Nanobody candidates against a Magnetococcales DUF302 domain protein

The surface covered by the binder, a nanobody, combines a helix that carries lysines and hydrophobic side chains, an acidic loop that follows it, and neighbouring strands that are largely hydrophobic. It belongs to a DUF302 domain-containing protein from Magnetococcales, and the sequence shown may be only one domain of it. Every structure and binding effect described here was computed; none was measured.

Target sequence: MIKQVSGDFSSTVEAAKKALADNGFGVLTEIDVSATLKKKLDVEYPKTLILGACNPKLAHQALQFDADIATLMPCNVVVRENAEGQVEVAAINPEIGKTLTSDATMLEVLEQGTQKLRSALNALS
Starting binder, the first reference: QVQLQESGGGLVQPGGSLTLSCAASGYTDRLRAVGWFRQAPGKENEGVAAIITFNGGTTYADSVKGRFTISRDNAKDTVYLRMNSLKPEDTAIYYCASVDLLSDSPDGADYWGQGTQVTVSS

Here is the predicted structure of the unmutated complex.
């Protein structure tokens, strides 16, 4: 799922955090990919920030299913500049996870996470 | 523990091509980047190219854009650097390096290979 936005990179990062919060997601981690590549590999990369987002209610349900799977369930949201300098917000489609389980409770958790994440992306201008 | 081994270096004439390989073992983490550095005699070590494991994104130093291509073989845990249109100034020892994108470690890559020599000479 990809959304192009009209704001600059830093304002879009703040808007994404707010949209995630409004949909029950907290940001647990931030990974500044472009800064890390410059620091550690001495290469330039377009501005790219990974937000590790977690919905605590859904995470609690996932942990009851399998404690190890919950460490893989945070929805990563990426704020990036494309080659044209435009800011984009992208999220991994959680529906891929539905192919890895047949458990009815986990399928519902993934569906709720998908809907809430889509609502957050749709709230961005 | 990550272990990196480079291969594919050698002597080539100007305008020629080489492909370097970086065989990696001990990593399964999606949040890594693998890159190539080079160091010519008497010069600073410089980043050449990098590939991000989770999305396949690539980047290149300006001095090699359009001539070098970094890629990854998903089946073999191997990163390649295809070098075309080689110039004498590309002569260097080429090192493969790996970075954990989550790491707070000091500057520089977390793991390094042993290096492979590339010599571009008539």
């Amino acid at each position: 799922m990809i959304k192009q936005v009209s704001g600059d990179f830093s304002s879009t990062v703040e808007a994404a955090k707010k949209a995630l919060a409004d949909n029950g997601f907290g940001v647990l981690t931030e990974i500044d990919v472009s800064a890390t590549l410059k620091k550690k590999l001495d290469v330039e990369y377009p501005k790219t920030l990974i937000l590790g987002a977690c919905n605590p209610k859904l995470a609690h349900q996932a942990l009851q299913f399998d404690a190890d799977i919950a460490t893989l369930m945070p929805c990563n949201v990426v704020v990036r500049e494309n080659a044209e300098g435009q800011v984009e917000v992208a999220a991994i489609n959680p529906e891929i996870g539905k192919t890895l389980t047949s458990d009815a409770t986990m399928l519902e958790v993934l569906e709720q996470g998908t809907q809430k994440l889509r609502s957050a992306l749709n709230a961005l201008s | 523990q990550v272990q990196l081994q480079e291969s594919g270096g050698g002597l080539v004439q100007p305008g020629g091509s080489l492909t370097l390989s970086c065989a990696a073992s001990g990593y399964t983490d999606r949040l890594r980047a693998v890159g190539w550095f080079r160091q010519a005699p008497g010069k600073e070590n410089e980043g050449v190219a990098a590939i991000i494991t989770f999305n396949g994104g690539t980047t290149y130093a300006d001095s090699v854009k359009g001539r070098f291509t970094i890629s990854r073989d998903n089946a073999k845990d191997t990163v390649y650097l295809r070098m075309n249109s080689l110039k004498p100034e590309d002569t260097a020892i080429y090192y493969c390096a790996s970075v954990d994108l989550l790491s707070d470690s000091p500057d520089g890559a977390d793991y390094w290979g042993q290096g492979t020599q590339v010599t571009v000479s008539s």

In the starting model, CDR2 of the binder set I52 against target L37 and Y45, F54 against I50, and T59 against V43, E44 and Y45. In CDR3, V99 lay on target K40 and L41, L101 on T36 and L102 on I31, while D107 and D110 formed salt bridges with K39 and K40. Framework F37 rested on L41 and D42.

Scored T58->I/L101->A/L102->M/G108->Y. Verdict: a large predicted loss. The reference stayed. L101 and L102 had covered target T36 and I31, while T58 and G108 sat at the edge of the contact. The model gave no dependable placement for the new side chains. Alanine is much smaller than leucine, so lost hydrophobic cover at position 101 may have contributed, but the mutations were not separated.

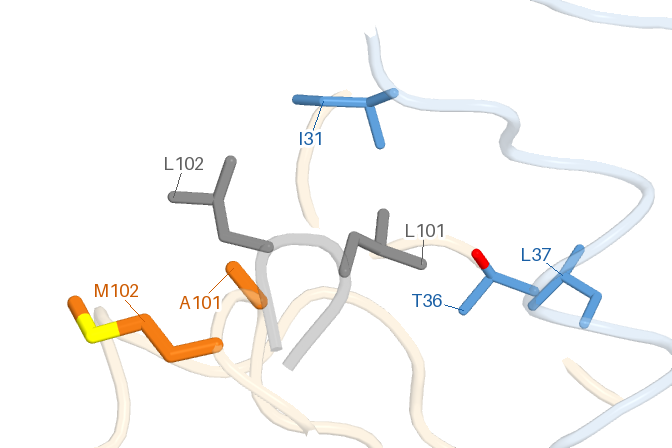
L101->A and L102->M near target I31, T36 and L37, with the old side chain in gray, the new one in orange and the target's residues in blue; the variant is laid onto the earlier pose. Dashes in these pictures mark polar contacts in a single prediction; the discussion ignores those that don't recur across predictions.

With V99->I/S105->I in place, predicted binding to the target was weaker than for the reference, which was kept. Both residues are in CDR3: V99 packed against target K40 and L41, and S105 hydrogen-bonded to K40. No reliable new contacts could be read. Isoleucine's side chain cannot hydrogen-bond, which may have hurt at 105.

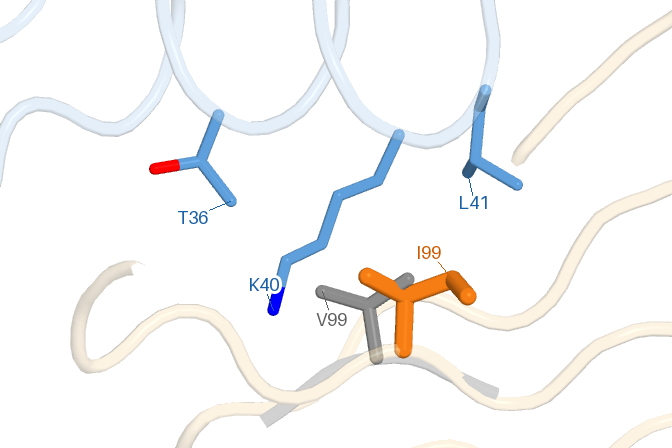
V99->I beside target T36, K40 and L41.

If A50->I/G57->D/L101->R/D110->G was introduced into the binder, binding to the target was predicted to weaken greatly. The reference was unchanged. A50 and G57 made only light contacts from CDR2, L101 covered target T36, and D110 held a salt bridge with K40. The new arrangement could not be trusted, but glycine has no charge with which to keep that salt bridge, a likely part of the cost.

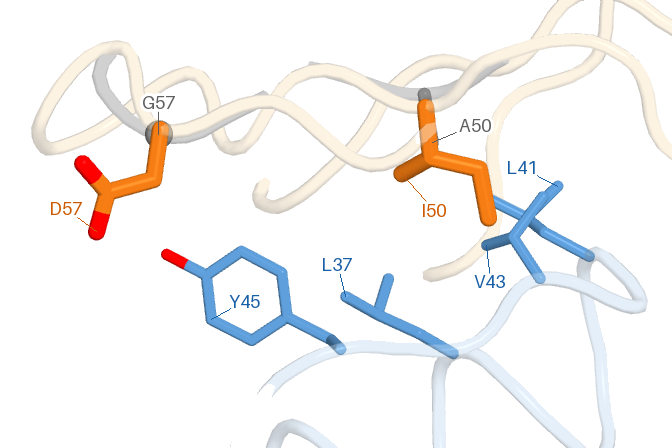
G57->D and A50->I near target L37, L41, V43 and Y45, with the variant laid onto the earlier pose.

The I52->L/A97->S variant showed better predicted binding and became the reference. In CDR2, L52 kept I52's contacts with target L37 and Y45 and added V33. S97, in CDR3, grazed L41 just as A97 had. Around K40, the hydrogen bonds from S103, S105 and A109 disappeared, while D100 gained one through its backbone. The wider hydrophobic contact at 52 may have helped, though the two mutations came together.

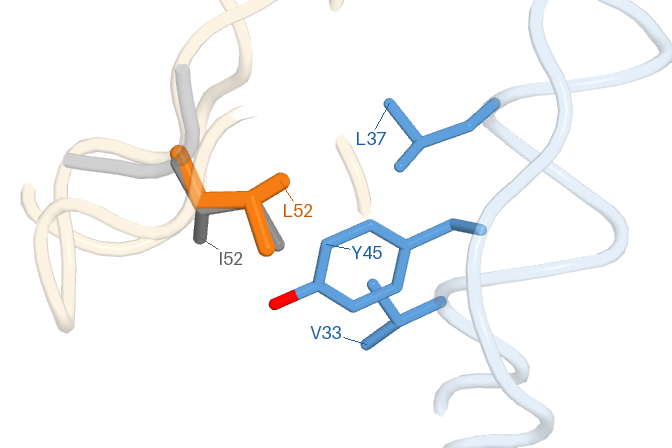
I52->L against target V33, L37 and Y45.

Predicted binding after A33->M/T58->W/T59->K/V99->L was much weaker, so the reference stayed. A33 (CDR1) and T58 (CDR2) were lightly placed, whereas T59 packed on target V43, E44 and Y45 and its side chain hydrogen-bonded to the backbone of E44. V99 still covered K40 and L41. None of the replacements settled convincingly. Several were much larger than the originals, so crowding is a plausible cause.

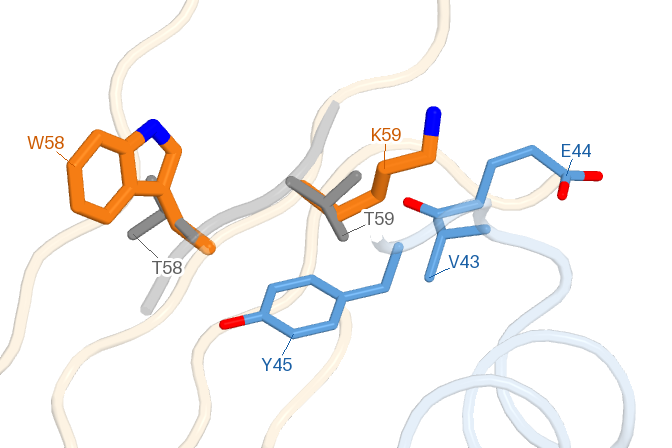
T59->K and T58->W near target V43, E44 and Y45, with the variant laid onto the earlier pose.

Scored R32->Q/N55->D/T58->A/P106->G. Verdict: neutral, by prediction. The reference was retained and none of the four was carried forward. In CDR2, N55 had only brushed target Y45; D55 formed a salt bridge with R80, as opposite charges can. A58 touched Y45 as lightly as T58 had. R32 and Q32 both lacked a steady contact, and G106 merely skimmed K39 and K40. Near K40, A109 regained its backbone hydrogen bond while D100 lost its own, so gains and losses may have offset each other.

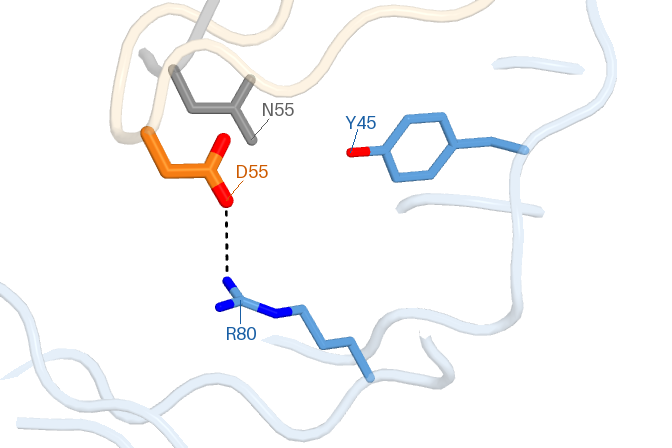
N55->D beside target Y45 and R80.

With F54->Y/N55->D in place, predicted binding to the target was stronger than for the reference, and this candidate replaced it. Both positions are in CDR2. Y54 still packed on target I50 but gave up F54's contact with V33, while D55 again made the salt bridge with R80. That charge pair may have helped, but N55->D had also appeared in the preceding neutral candidate, so the gain cannot be assigned to it alone.

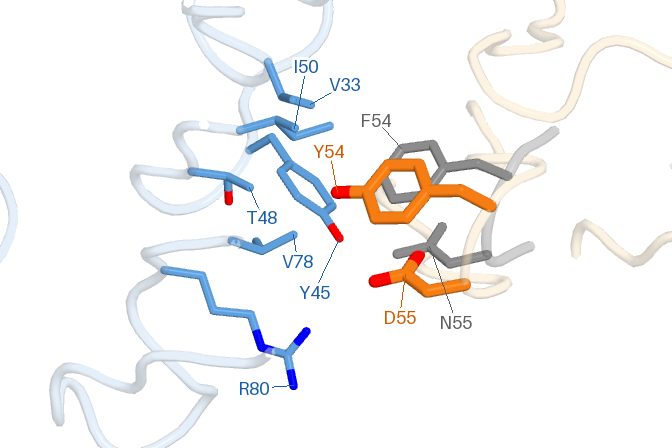
F54->Y and N55->D near target V33, Y45, T48, I50, V78 and R80.

If G35->H/Y54->I was introduced into the binder, binding to the target was predicted to weaken greatly. The reference stayed. H35, at the end of CDR1, pressed on target L37 and L41 where G35 had only grazed L41. I54 reached I50, N76, V78 and I92, yet the whole binder shifted: G47 lost its backbone hydrogen bond to D42, and L52 lost L37. Histidine's bulk in place of glycine may have forced the shift.

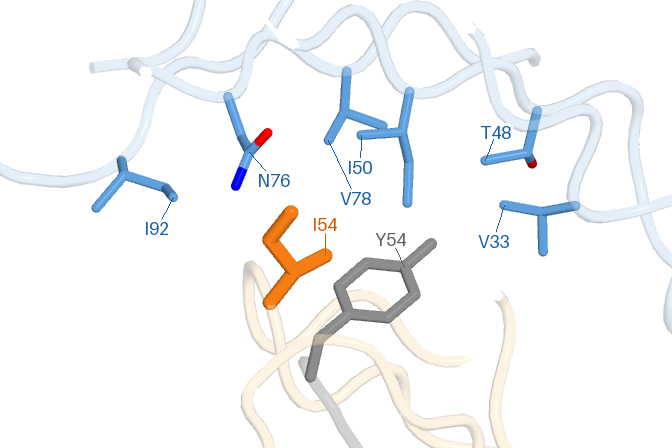
Y54->I among target V33, T48, I50, N76, V78 and I92.

The A33->L/T59->A variant showed much poorer predicted binding, and the reference was kept. A33 lightly touched target L37 and L41, while T59 packed along V43, E44 and Y45 and bonded to the backbone of E44. The modelled replacement contacts were too uncertain to use. Alanine's side chain cannot make that hydrogen bond, which probably mattered, though A33->L may also have contributed.

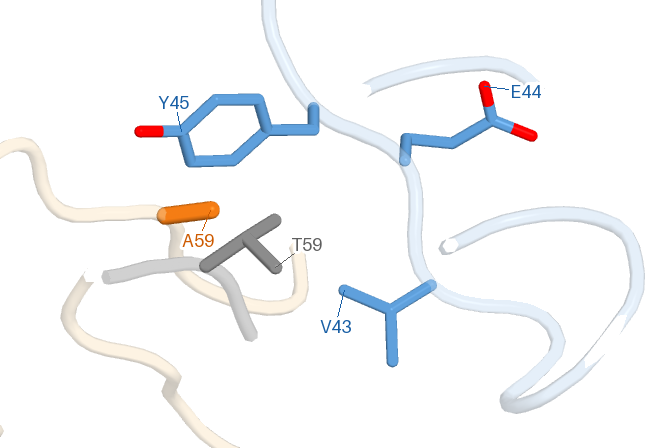
T59->A beside target V43, E44 and Y45.

Predicted binding after L31->N/V99->Y was much weaker, leaving the reference in place. L31, in CDR1, sat lightly near target I31, I50 and N76; V99 packed on K40 and L41. Neither new side chain had a trustworthy position. Asparagine is polar and suits the isoleucines less well than leucine, while tyrosine is far larger than valine; either could have been at fault.

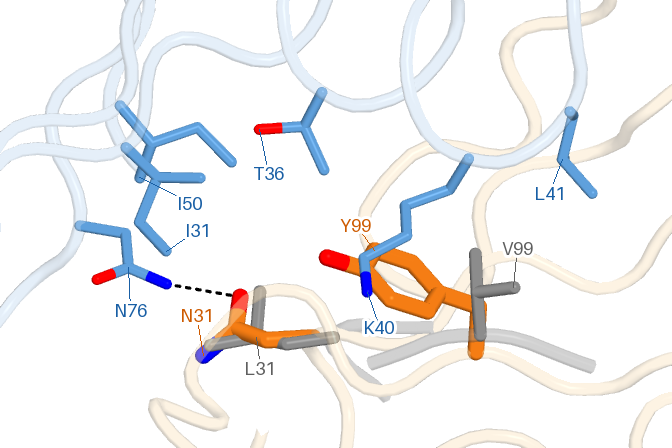
V99->Y and L31->N near target I31, T36, K40, L41, I50 and N76.

Scored T58->A/L102->E/P106->G/G108->T. Verdict: a predicted gain, and all four mutations entered the reference. A58 kept the slight touch on target Y45. In CDR3, E102 only skimmed I31, where L102 had packed; G106 lightly met K39 and K40, and T108 met K40. D100's hydrogen bond to K40 was lost, although D110 kept its salt bridge. These contacts do not explain the gain.

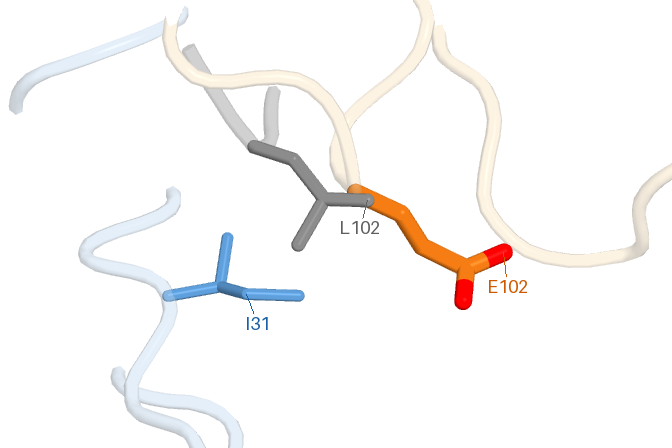
L102->E beside target I31.

With G35->Q/Y54->F in place, predicted binding to the target was much weaker than for the reference, which stayed. Q35 packed on target L41, where G35 had only grazed it. F54 held I50 but exchanged I92 for V78. Elsewhere F37 lost L41, G47 its backbone bond to D42, and T59 its packing on E44. As with histidine, a larger residue at 35 may have disturbed the neighbouring contacts.

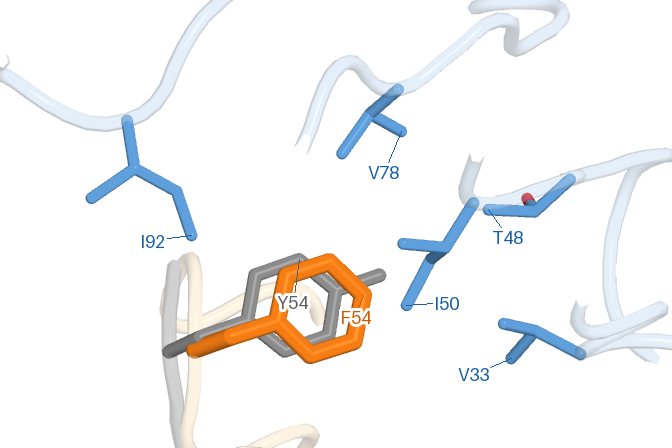
Y54->F among target V33, T48, I50, V78 and I92.

If Y54->F/A109->P was introduced into the binder, binding to the target was predicted to stay about the same. Neither mutation was adopted. F54 rested on target I50 and I92 just as Y54 did, plausibly because both rings are aromatic. In CDR3, P109 packed more fully on K40 and L41, but D110 lost its salt bridge with K40. The neutral result makes Y54->F an unlikely sole cause of the preceding loss.

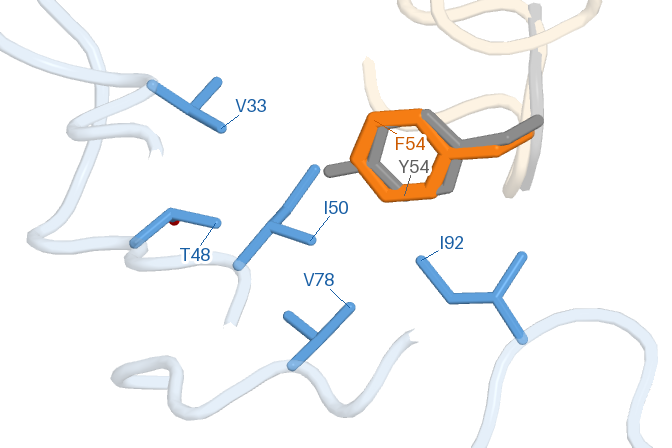
Y54->F, in this second pairing, near target V33, T48, I50, V78 and I92.

The Y54->V/D107->S/T108->V/D110->T variant showed much poorer predicted binding, and the reference was unchanged. Y54 had packed on target I50 and I92, D110 had paired with K40, and D107 and T108 had lightly touched the lysines. No firm contacts could be assigned afterwards. The mutations removed an aromatic ring and two negative charges facing a basic patch, any of which may have counted.

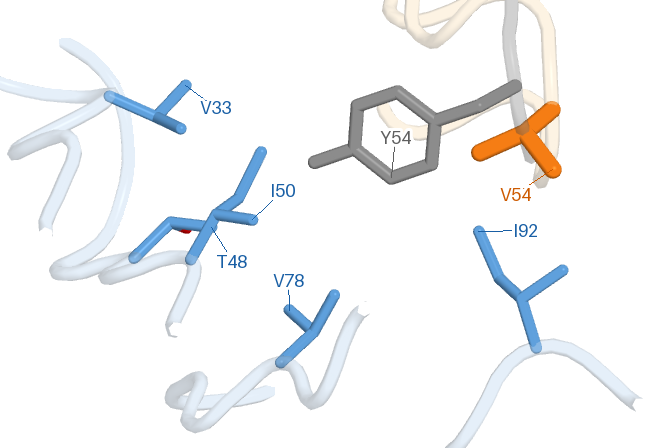
Y54->V near target V33, T48, I50, V78 and I92.

Predicted binding after R30->I/G57->R/E102->L/T108->G was much weaker, and the reference stood. R30 (CDR1) had brushed target P74, N76, I92, N93 and I96; G57 (CDR2) brushed Y45; E102 and T108 (CDR3) brushed I31 and K40. The new contacts were not dependable. Arginine is far bulkier than glycine, so crowding at 57 is possible, but the four effects cannot be separated.

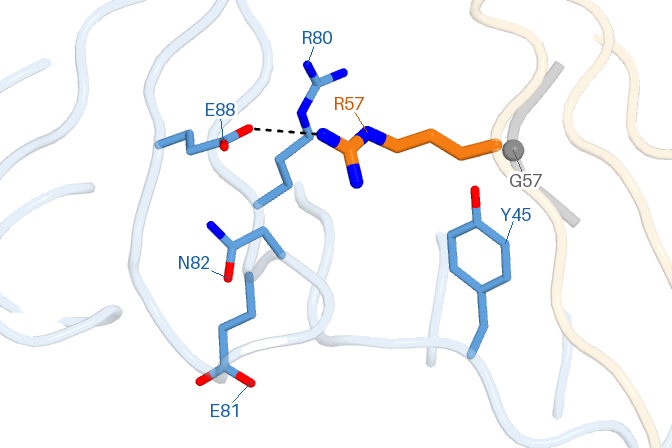
G57->R near target Y45, R80, E81, N82 and E88.

The overall best was therefore the reference set by T58->A/L102->E/P106->G/G108->T, which also carried I52->L, A97->S, F54->Y and N55->D. It was predicted to bind far better than the starting binder, with moderate confidence in its interface.

Final binder: QVQLQESGGGLVQPGGSLTLSCAASGYTDRLRAVGWFRQAPGKENEGVAAILTYDGGATYADSVKGRFTISRDNAKDTVYLRMNSLKPEDTAIYYCSSVDLESDSGDTADYWGQGTQVTVSS

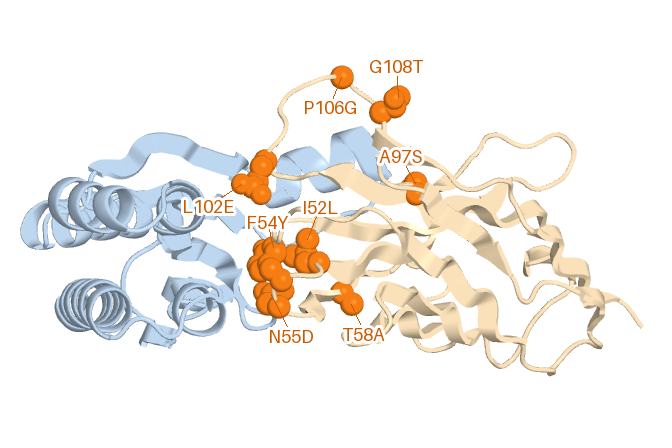
The whole final complex, with the target in pale blue, the binder in pale orange and the side chains that differ from the start as orange spheres.

The predictions favor a binder that lays compact hydrophobic side chains over the target's helix: leucine at 52 for V33, L37 and Y45, valine at 99 for K40 and L41, and leucine at 101 for T36. Every replacement tried at 99 or 101 came in a losing combination. Threonine at 59 suits the V43 to Y45 loop, offering both packing and a hydrogen bond; lysine and alanine there both accompanied large losses. An aromatic ring at 54 suits I50 and I92, with tyrosine and phenylalanine apparently interchangeable, while isoleucine and valine appeared only in losing candidates. Aspartate at 55 can pair with R80, though its own benefit remains unproven. Aspartate at 110 can pair with K40, but one neutral candidate lost that bridge, so it seems helpful rather than essential. Glutamate at 102 belongs to the best design for reasons the contacts leave open. The changes to avoid first are bulk at 35, where glycine seems to be needed, and larger side chains at 57, where the evidence is less direct.